# Mutations in an antibody Fv against a Bacteroides RelE/ParE family toxin

The target was a type II toxin-antitoxin system RelE/ParE family toxin from Bacteroides.

Target sequence: MARLKIVWTETATIVLRRILTFYRVRNGNSKYSRSIYTMINDVLKLVAKYPYIYKATSVPNIRVFHCDYFKVYYRVLEEYILVEAIFDTRQDPDKAPF

Starting Fv, with each chain numbered sequentially: VH: QVQLQESGPGLVKPSETLSLTCTVSGFSDSYYHDHWVRQAPGKGLEWLGVINRKGSTDYNTPFTSRLTISVDTSKNQFSLKLSSVTAADTAVYYCARLVSDSGFHWGQGTLVTVSS VL: EIVLTQSPDFQSVTPKEKVTITCRASQSVIGILHWYQQKPDQSPKLLIKHTSDLVSGIPSRFSGSGSGTDFTLTINSLEAEDAATYYCQQIGPDPVTFGQGTKLEIK

Backbone model:
């Protein structure tokens, strides 16, 4: 079955890199960073097949899933999934992007 | 409210093709996935396959050689054909539509008996 | 393929008791896990979506929890109308799979 392409915004890419670097430095190894990266991408493979399987946000066509402490927001477009934002749920909820 | 109704013959002879149609009503979303699931008498649920509105399909591995799922969006219908049936294909057949995050919306199910 | 194994297969229960049904996955469920109730001659009815989200119209005595490979459906105070077969379902890597079912009967 056809699956939508996954595309990342520059902003979401930068945030992901910061998260992965933070844990690599804090932990002194890459174990957790690789785990969270793998988890996010595995969920996105499911989203590529079933774009609306995860919960809606108040913004049309933007959906959200959790990987550990992080919310990953994505927009469903005709030909692709756009990863819009990653939010650390341990931060102030009023700062959530959606 | 989304409603699904299976239709088709309830009795099919061995070696022939089982053919069912699901008609969907009460639905206005533009993004969904249509599934077939079956349940042999007294047994559990078995997923057969899925089709999207553009006609792209995935089949459960045991059925890849015998199963065809098709869609007619102009009639709000999707269909199942299962070839070369045996008594092991006797089951209640459910159509279902996956819409958003609300799980499967199920039809009422239709019993298909494979017998001579 | 993710195999879902429910426990128990069958349980005869007294009204007002707490019932716990488990669903164990052969590998971590990264996608979604749902719970369905099925009564004789009826189609499955969704009870719990996304592991723990109670579906509108379902009594609050039903709850779900779990993550990874271990998931639980709980009925806190069983009622006679809860006699049914219960299935967990995962939607993730193909194929979509269901647990083998747990049949609850009233003593």
């Amino acid at each position: 079955m056809a699956r939508l392409k996954i595309v990342w915004t520059e902003t979401a890419t930068i945030v992901l890199r910061r998260i992965l670097t933070f844990y690599r430095v804090r932990n002194g190894n890459s174990k957790y960073s690789r785990s969270i990266y793998t988890m996010i991408n595995d969920v996105l493979k499911l989203v590529a097949k079933y774009p609306y399987i995860y919960k809606a946000t108040s913004v049309p066509n933007i959906r959200v899933f959790h990987c550990d402490y992080f919310k990953v927001y994505y927009r469903v477009l005709e030909e692709y999934i756009l990863v819009e934002a990653i939010f650390d749920t341990r931060q102030d909820p009023d700062k959530a992007p959606f | 409210q989304v409603q699904l109704q299976e239709s088709g013959p309830g009795l099919v002879k061995p070696s022939e093709t089982l053919s069912l149609t699901c008609t969907v009503s009460g639905f206005s979303d533009s993004y969904y996935h249509d599934h077939w699931v079956r349940q042999a008498p007294g047994k559990g649920l078995e997923w057969l396959g899925v089709i999207n509105r553009k006609g792209s399909t995935d089949y459960n591995t045991p059925f890849t050689s015998r199963l065809t799922i098709s869609v007619d969006t102009s009639k709000n219908q999707f269909s199942l054909k299962l070839s070369s049936v045996t008594a092991a294909d006797t089951a209640v057949y459910y159509c279902a539509r996956l819409v958003s995050d609300s799980g499967f919306h199920w039809g009422q199910g239709t019993l298909v008996t494979v017998s001579s | 393929e993710i195999v879902l194994t429910q426990s128990p297969d069958f349980q005869s229960v007294t009204p007002k008791e707490k019932v716990t049904i488990t669903c164990r996955a052969s590998q971590s469920v990264i996608g979604i896990l749902h719970w369905y109730q099925q009564k004789p001659d009826q189609s499955p009815k969704l009870l719990i979506k996304h592991t723990s989200d109670l579906v509108s119209g379902i009594p609050s005595r039903f709850s779900g929890s779990g993550s990874g490979t271990d998931f639980t459906l709980t009925i806190n105070s069983l009622e006679a109308e809860d006699a049914a077969t219960y299935y967990c379902q995962q939607i993730g890597p193909d194929p979509v799979t269901f647990g083998q079912g747990t049949k609850l009967e009233i003593k």

All structures and changes in binding described here were predicted by computation, and none was measured.

## CDR-L1 and CDR-H1

In round 1, VL I32P produced a predicted gain in binding. The isoleucine in CDR-L1 had rested against target I53 and Y54, whereas proline touched only I53. Losing a contact did not explain the gain, but proline restricts the backbone and may have held the loop in a favorable shape. This variant became the incumbent, the design on which the next round was built.

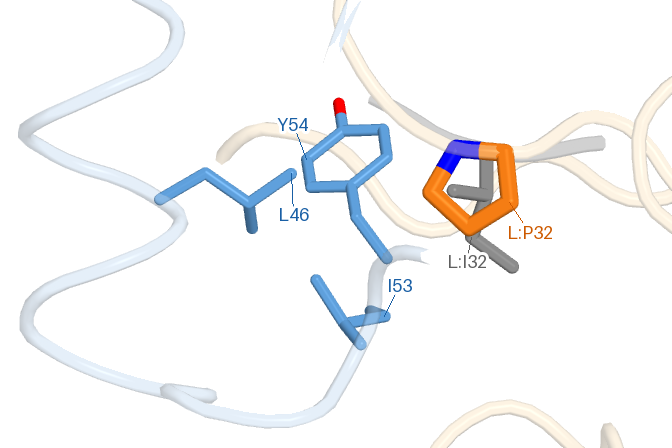
VL I32P, with the old side chain in gray, the new one in orange, and target L46, I53 and Y54 in blue. The close-ups each come from a single predicted structure, whose polar contacts are dashed; a bond that most other predictions lack is treated as absent in the text.

Round 2 combined VH Y31S with VL V55L, and the predicted effect on affinity was beneficial. Serine in CDR-H1 kept the contact that tyrosine had made with target Y52, so an aromatic ring was not needed to reach it. VL position 55, in CDR-L2, had no lasting contact with the target before or after. The contacts offered no clear cause, and neither mutation could be credited alone. Both were carried forward.

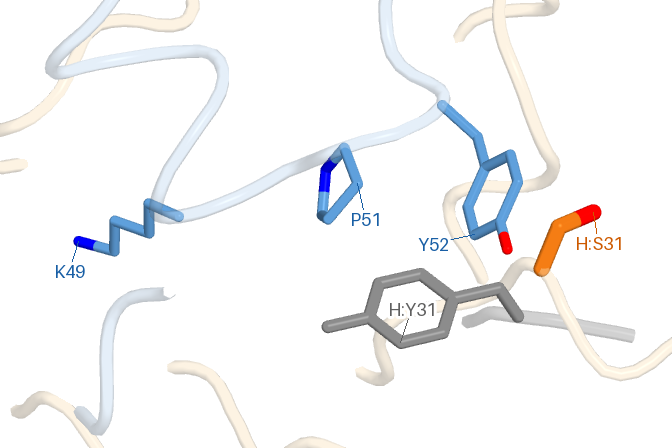
VH Y31S beside target K49, P51 and Y52.

## CDR-H2 and the target's N-terminus

In round 3, VH S56W was predicted to weaken affinity. Serine had lain against target M1 and hydrogen-bonded to the backbone of A2. Tryptophan touched both residues but lost the bond, while VH D58 lost its hydrogen bond to the target M1 backbone and its salt bridge with R3. A bulky ring probably suited this exposed backbone less well than a small hydroxyl. The incumbent was retained.

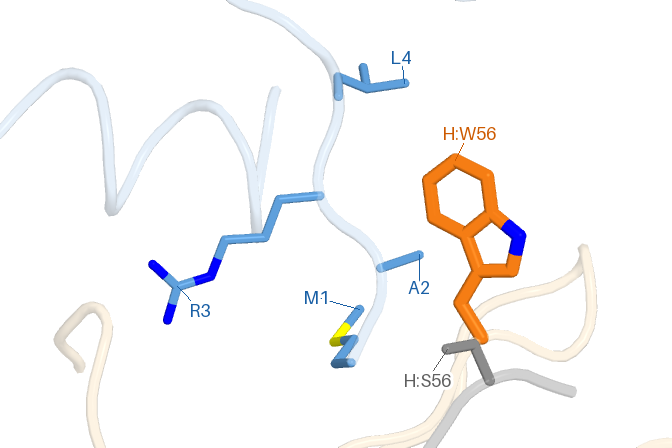
VH S56W beside target M1, A2, R3 and L4.

## The target's Y50 to Y54 loop and R63

Introduced into the incumbent in round 4, VH S31Y and VL P32I produced a large predicted loss in binding. The restored tyrosine reached target P51 as well as Y52, and the isoleucine reached Y54 as well as I53. VL H50 gained a hydrogen bond to the target I53 backbone, but the VL I30 backbone lost its bond to target Y54, and VL I91 parted from I53. These shifts were consistent with proline helping to position the light chain, although the two reversions were not separated. Neither was kept.

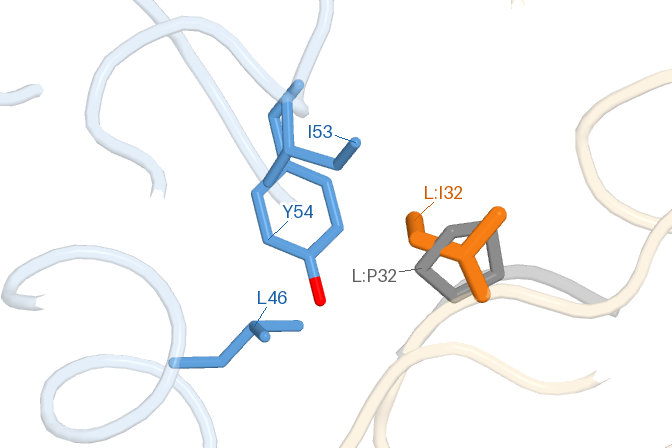
VL P32I beside target L46, I53 and Y54.

Round 5 paired VH S31W with VH L98W, and the computed effect on affinity was strongly detrimental. VH W31 added contact with target P51 and a hydrogen bond to Y52. In CDR-H3, leucine had met target Y50 and I53, but tryptophan met only I53. VH H33 separated from target M1, VH H35 from Y50, and VH D58 from R3. A new salt bridge from VH D101 to target R63 and a hydrogen bond from VL H50 to the target I53 backbone did not compensate. One or both large rings may have unseated the heavy chain, and the pair was discarded.

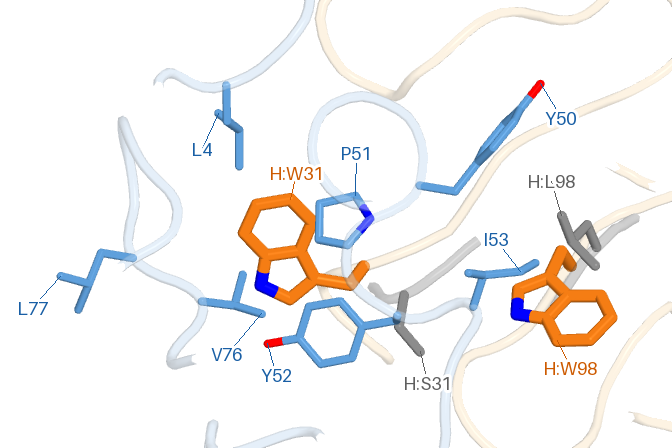
VH S31W and VH L98W among target residues including Y50, P51, Y52 and I53.

In round 6, VH S100E left predicted affinity about where it was. Serine's hydrogen bond to target R63 became a salt bridge, and the glutamate also touched target Y52. The cost of stripping water from a charged group may have offset the attraction. The incumbent stood.

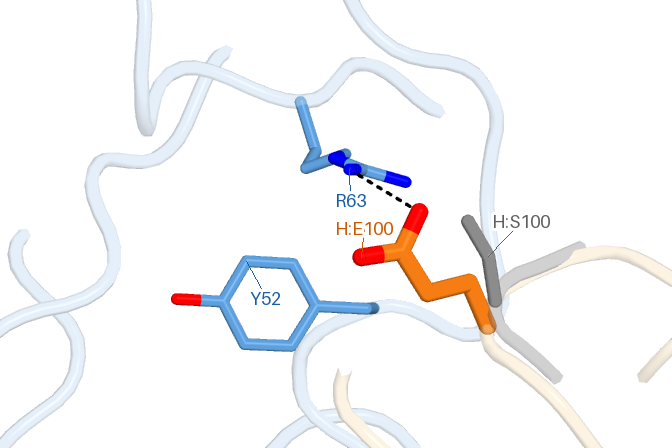
VH S100E beside target Y52 and R63.

## CDR-H2 and CDR-H3

In round 7, VH N52D produced no net change in modelled binding. Aspartate kept asparagine's contact with target M1 and added a hydrogen bond to the A2 backbone, while VH S56 gained one to the target M1 backbone. These bonds may simply have replaced bonds to water. The mutation was not adopted.

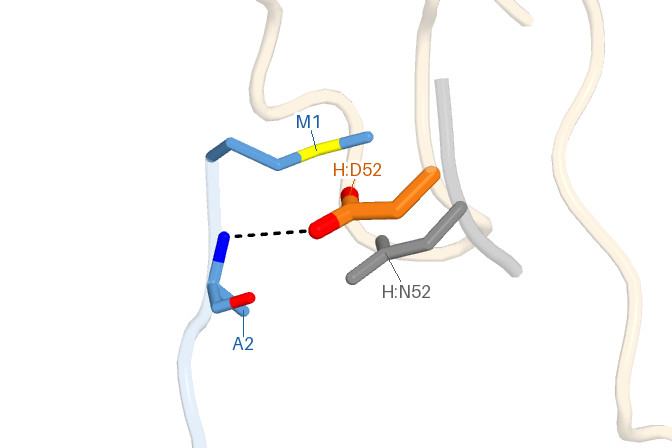
VH N52D beside target M1 and A2.

Round 8 tested VH L98I, with essentially no effect on predicted affinity. Leucine had nestled against target Y50 and I53, whereas isoleucine made no persistent contact, and the salt bridge from VH D58 to target R3 disappeared. These interactions appeared dispensable here, so loss of that bridge alone was unlikely to explain rounds 3 and 5. Leucine was kept.

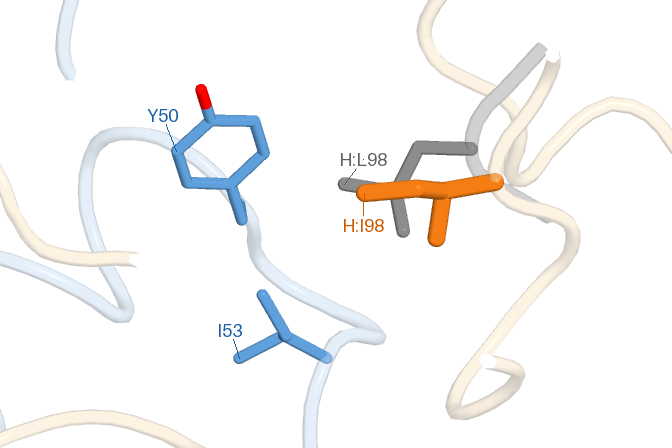
VH L98I beside target Y50 and I53.

In round 9, VH N52D and VH S100E together left computed affinity much as it was. Aspartate again bonded to the target A2 backbone, and glutamate again paired with target R63 and touched Y52. VH S56 switched its hydrogen bond from the backbone of target A2 to that of M1, and VH H35 lost contact with target Y50. Two individually neutral mutations thus stayed neutral in combination, and neither was retained.

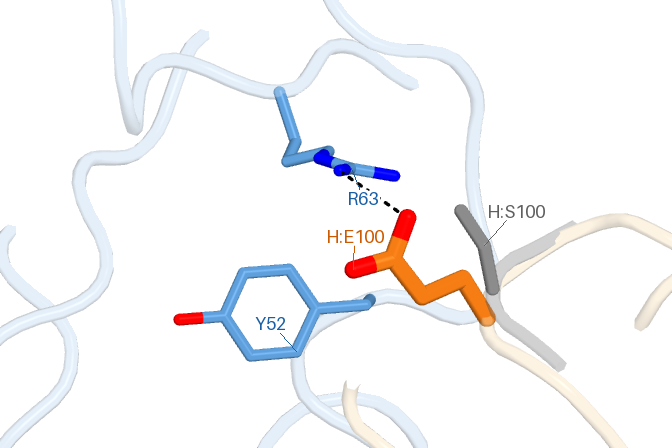
VH S100E beside target Y52 and R63.

## CDR-L3 and the target helix

Introduced in round 10, VL G92F produced a predicted loss in binding. Glycine had only grazed target L46 and Y50, while phenylalanine lay across K45, L46 and K49 of the helix. VL D94 gained a salt bridge with target R3. As in round 4, however, VL I30 lost its backbone hydrogen bond to target Y54, and VL I91 lost contact with I53. Accommodating the ring may have drawn the light chain away from that loop. The incumbent kept its glycine.

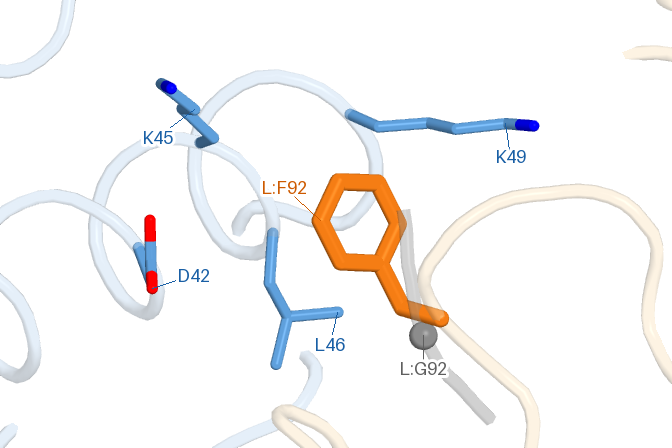
VL G92F beside target D42, K45, L46 and K49.

## Heavy-chain contacts with target R63 and M1

Round 11 tested VH S100W, and no appreciable effect on affinity was predicted. Tryptophan exchanged serine's hydrogen bond to target R63 for close contact with Y52 and R63. Since serine, glutamate and tryptophan fared alike, the position appeared tolerant of both size and charge. Serine remained.

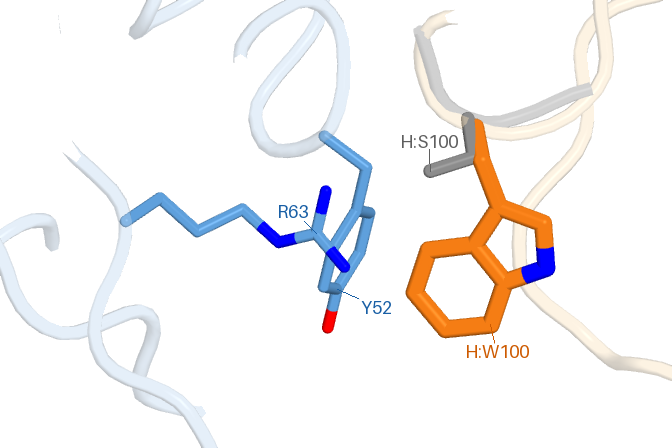
VH S100W beside target Y52 and R63.

In round 12, VH N52D with VH T57A left predicted affinity about the same. The main-chain hydrogen bond between VH T57 and target M1 gave way to a glancing contact. VH D52 bonded to the target A2 backbone, VH S56 again moved its bond from A2 to M1, and VH H33 lost its bond to the target K49 backbone. Gains and losses may have balanced, and the incumbent was unchanged.

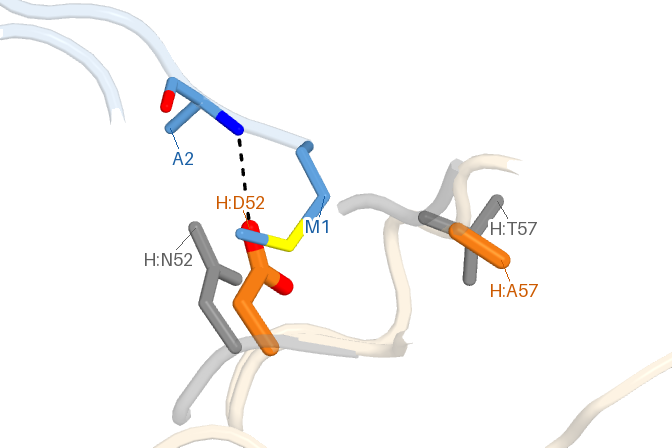
VH N52D and VH T57A beside target M1 and A2.

In round 13, VH S56K produced a loss in modelled binding. Lysine still touched target M1 but lacked serine's hydrogen bond to the A2 backbone. Tryptophan had lost the same bond in round 3, which suggested that a short polar side chain able to make it was valuable here. The mutation was dropped.

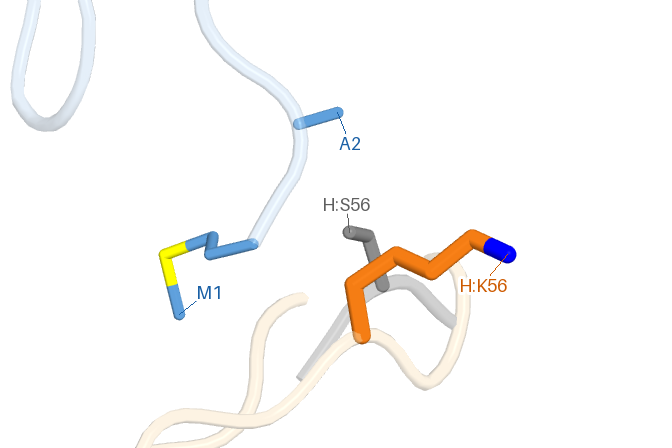
VH S56K beside target M1 and A2.

Round 14 introduced VH T57F, for which the expected effect on affinity was negligible. Phenylalanine preserved the hydrogen bond with target M1. That bond joined main-chain atoms on both sides, which probably explained why the side chain mattered little. Threonine was retained.

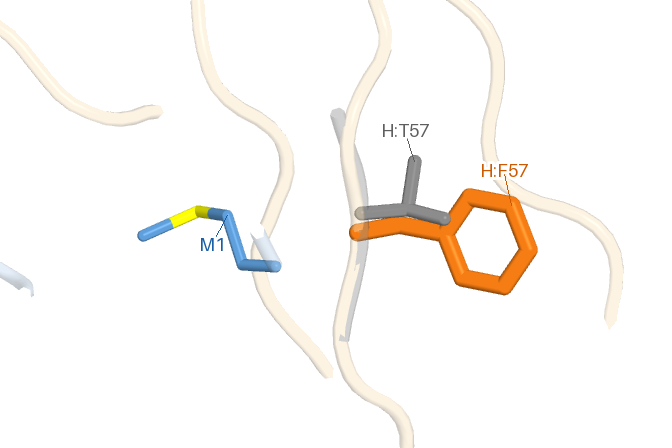
VH T57F beside target M1.

## CDR-L1 and the target helix

In round 15, VL G31I was predicted to weaken affinity greatly. Glycine had lightly brushed target L46 and Y54. Isoleucine pressed against L46, while VL I30 gained contact with target M39 and VL P32 with L46. The added contacts did not account for the loss. A branched side chain may have crowded the site or strained a loop shape that favored glycine. The mutation was rejected.

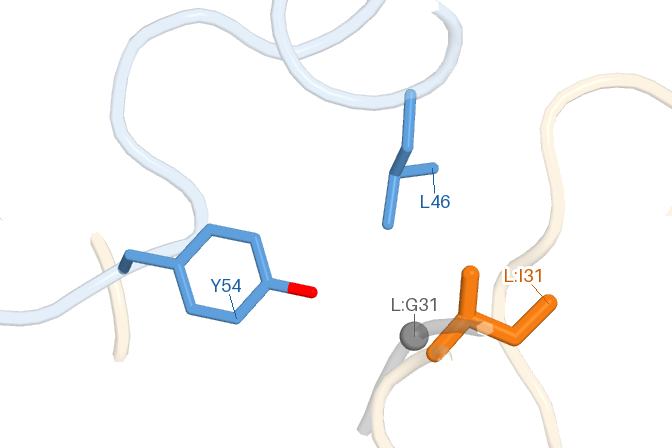
VL G31I beside target L46 and Y54.

## The interface as a whole

The best design was the incumbent from round 2, carrying VH Y31S, VL I32P and VL V55L. It was predicted to bind far better than the starting Fv, and its interface was modelled with confidence.

Final sequences: VH: QVQLQESGPGLVKPSETLSLTCTVSGFSDSSYHDHWVRQAPGKGLEWLGVINRKGSTDYNTPFTSRLTISVDTSKNQFSLKLSSVTAADTAVYYCARLVSDSGFHWGQGTLVTVSS VL: EIVLTQSPDFQSVTPKEKVTITCRASQSVIGPLHWYQQKPDQSPKLLIKHTSDLLSGIPSRFSGSGSGTDFTLTINSLEAEDAATYYCQQIGPDPVTFGQGTKLEIK

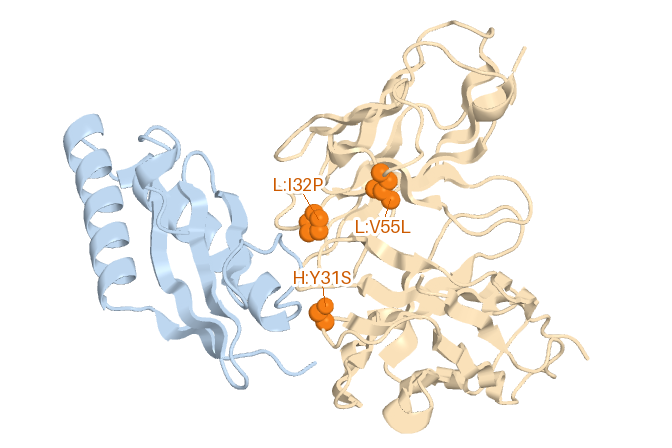
The final complex, with the target in pale blue, the binder in pale orange, and side chains that differ from the start as orange spheres.

The predictions favored a binder that covered the target's Y50 to Y54 loop and offered polar partners to its N-terminus. VH H33, H35 and L98 and VL I91 gathered around target Y50, and the VL I30 backbone bonded to Y54. VH S56, T57 and D58 bonded to the target's N-terminal backbone, with the acidic D58 also pairing with target R3 and K49.

The preferred side chains were compact: proline at VL 32, glycine at VL 31 and 92, and serine at VH 56. Serine also suited VH 31, although its contribution was never isolated from those of other mutations. VH 52, 57 and 100 tolerated the substitutions tried without benefit, and VH 98 accepted isoleucine. The predictions argued against bulk at those light-chain glycines, long or large residues at VH 56, and tryptophans at VH 31 and 98 together, even where such changes added contacts.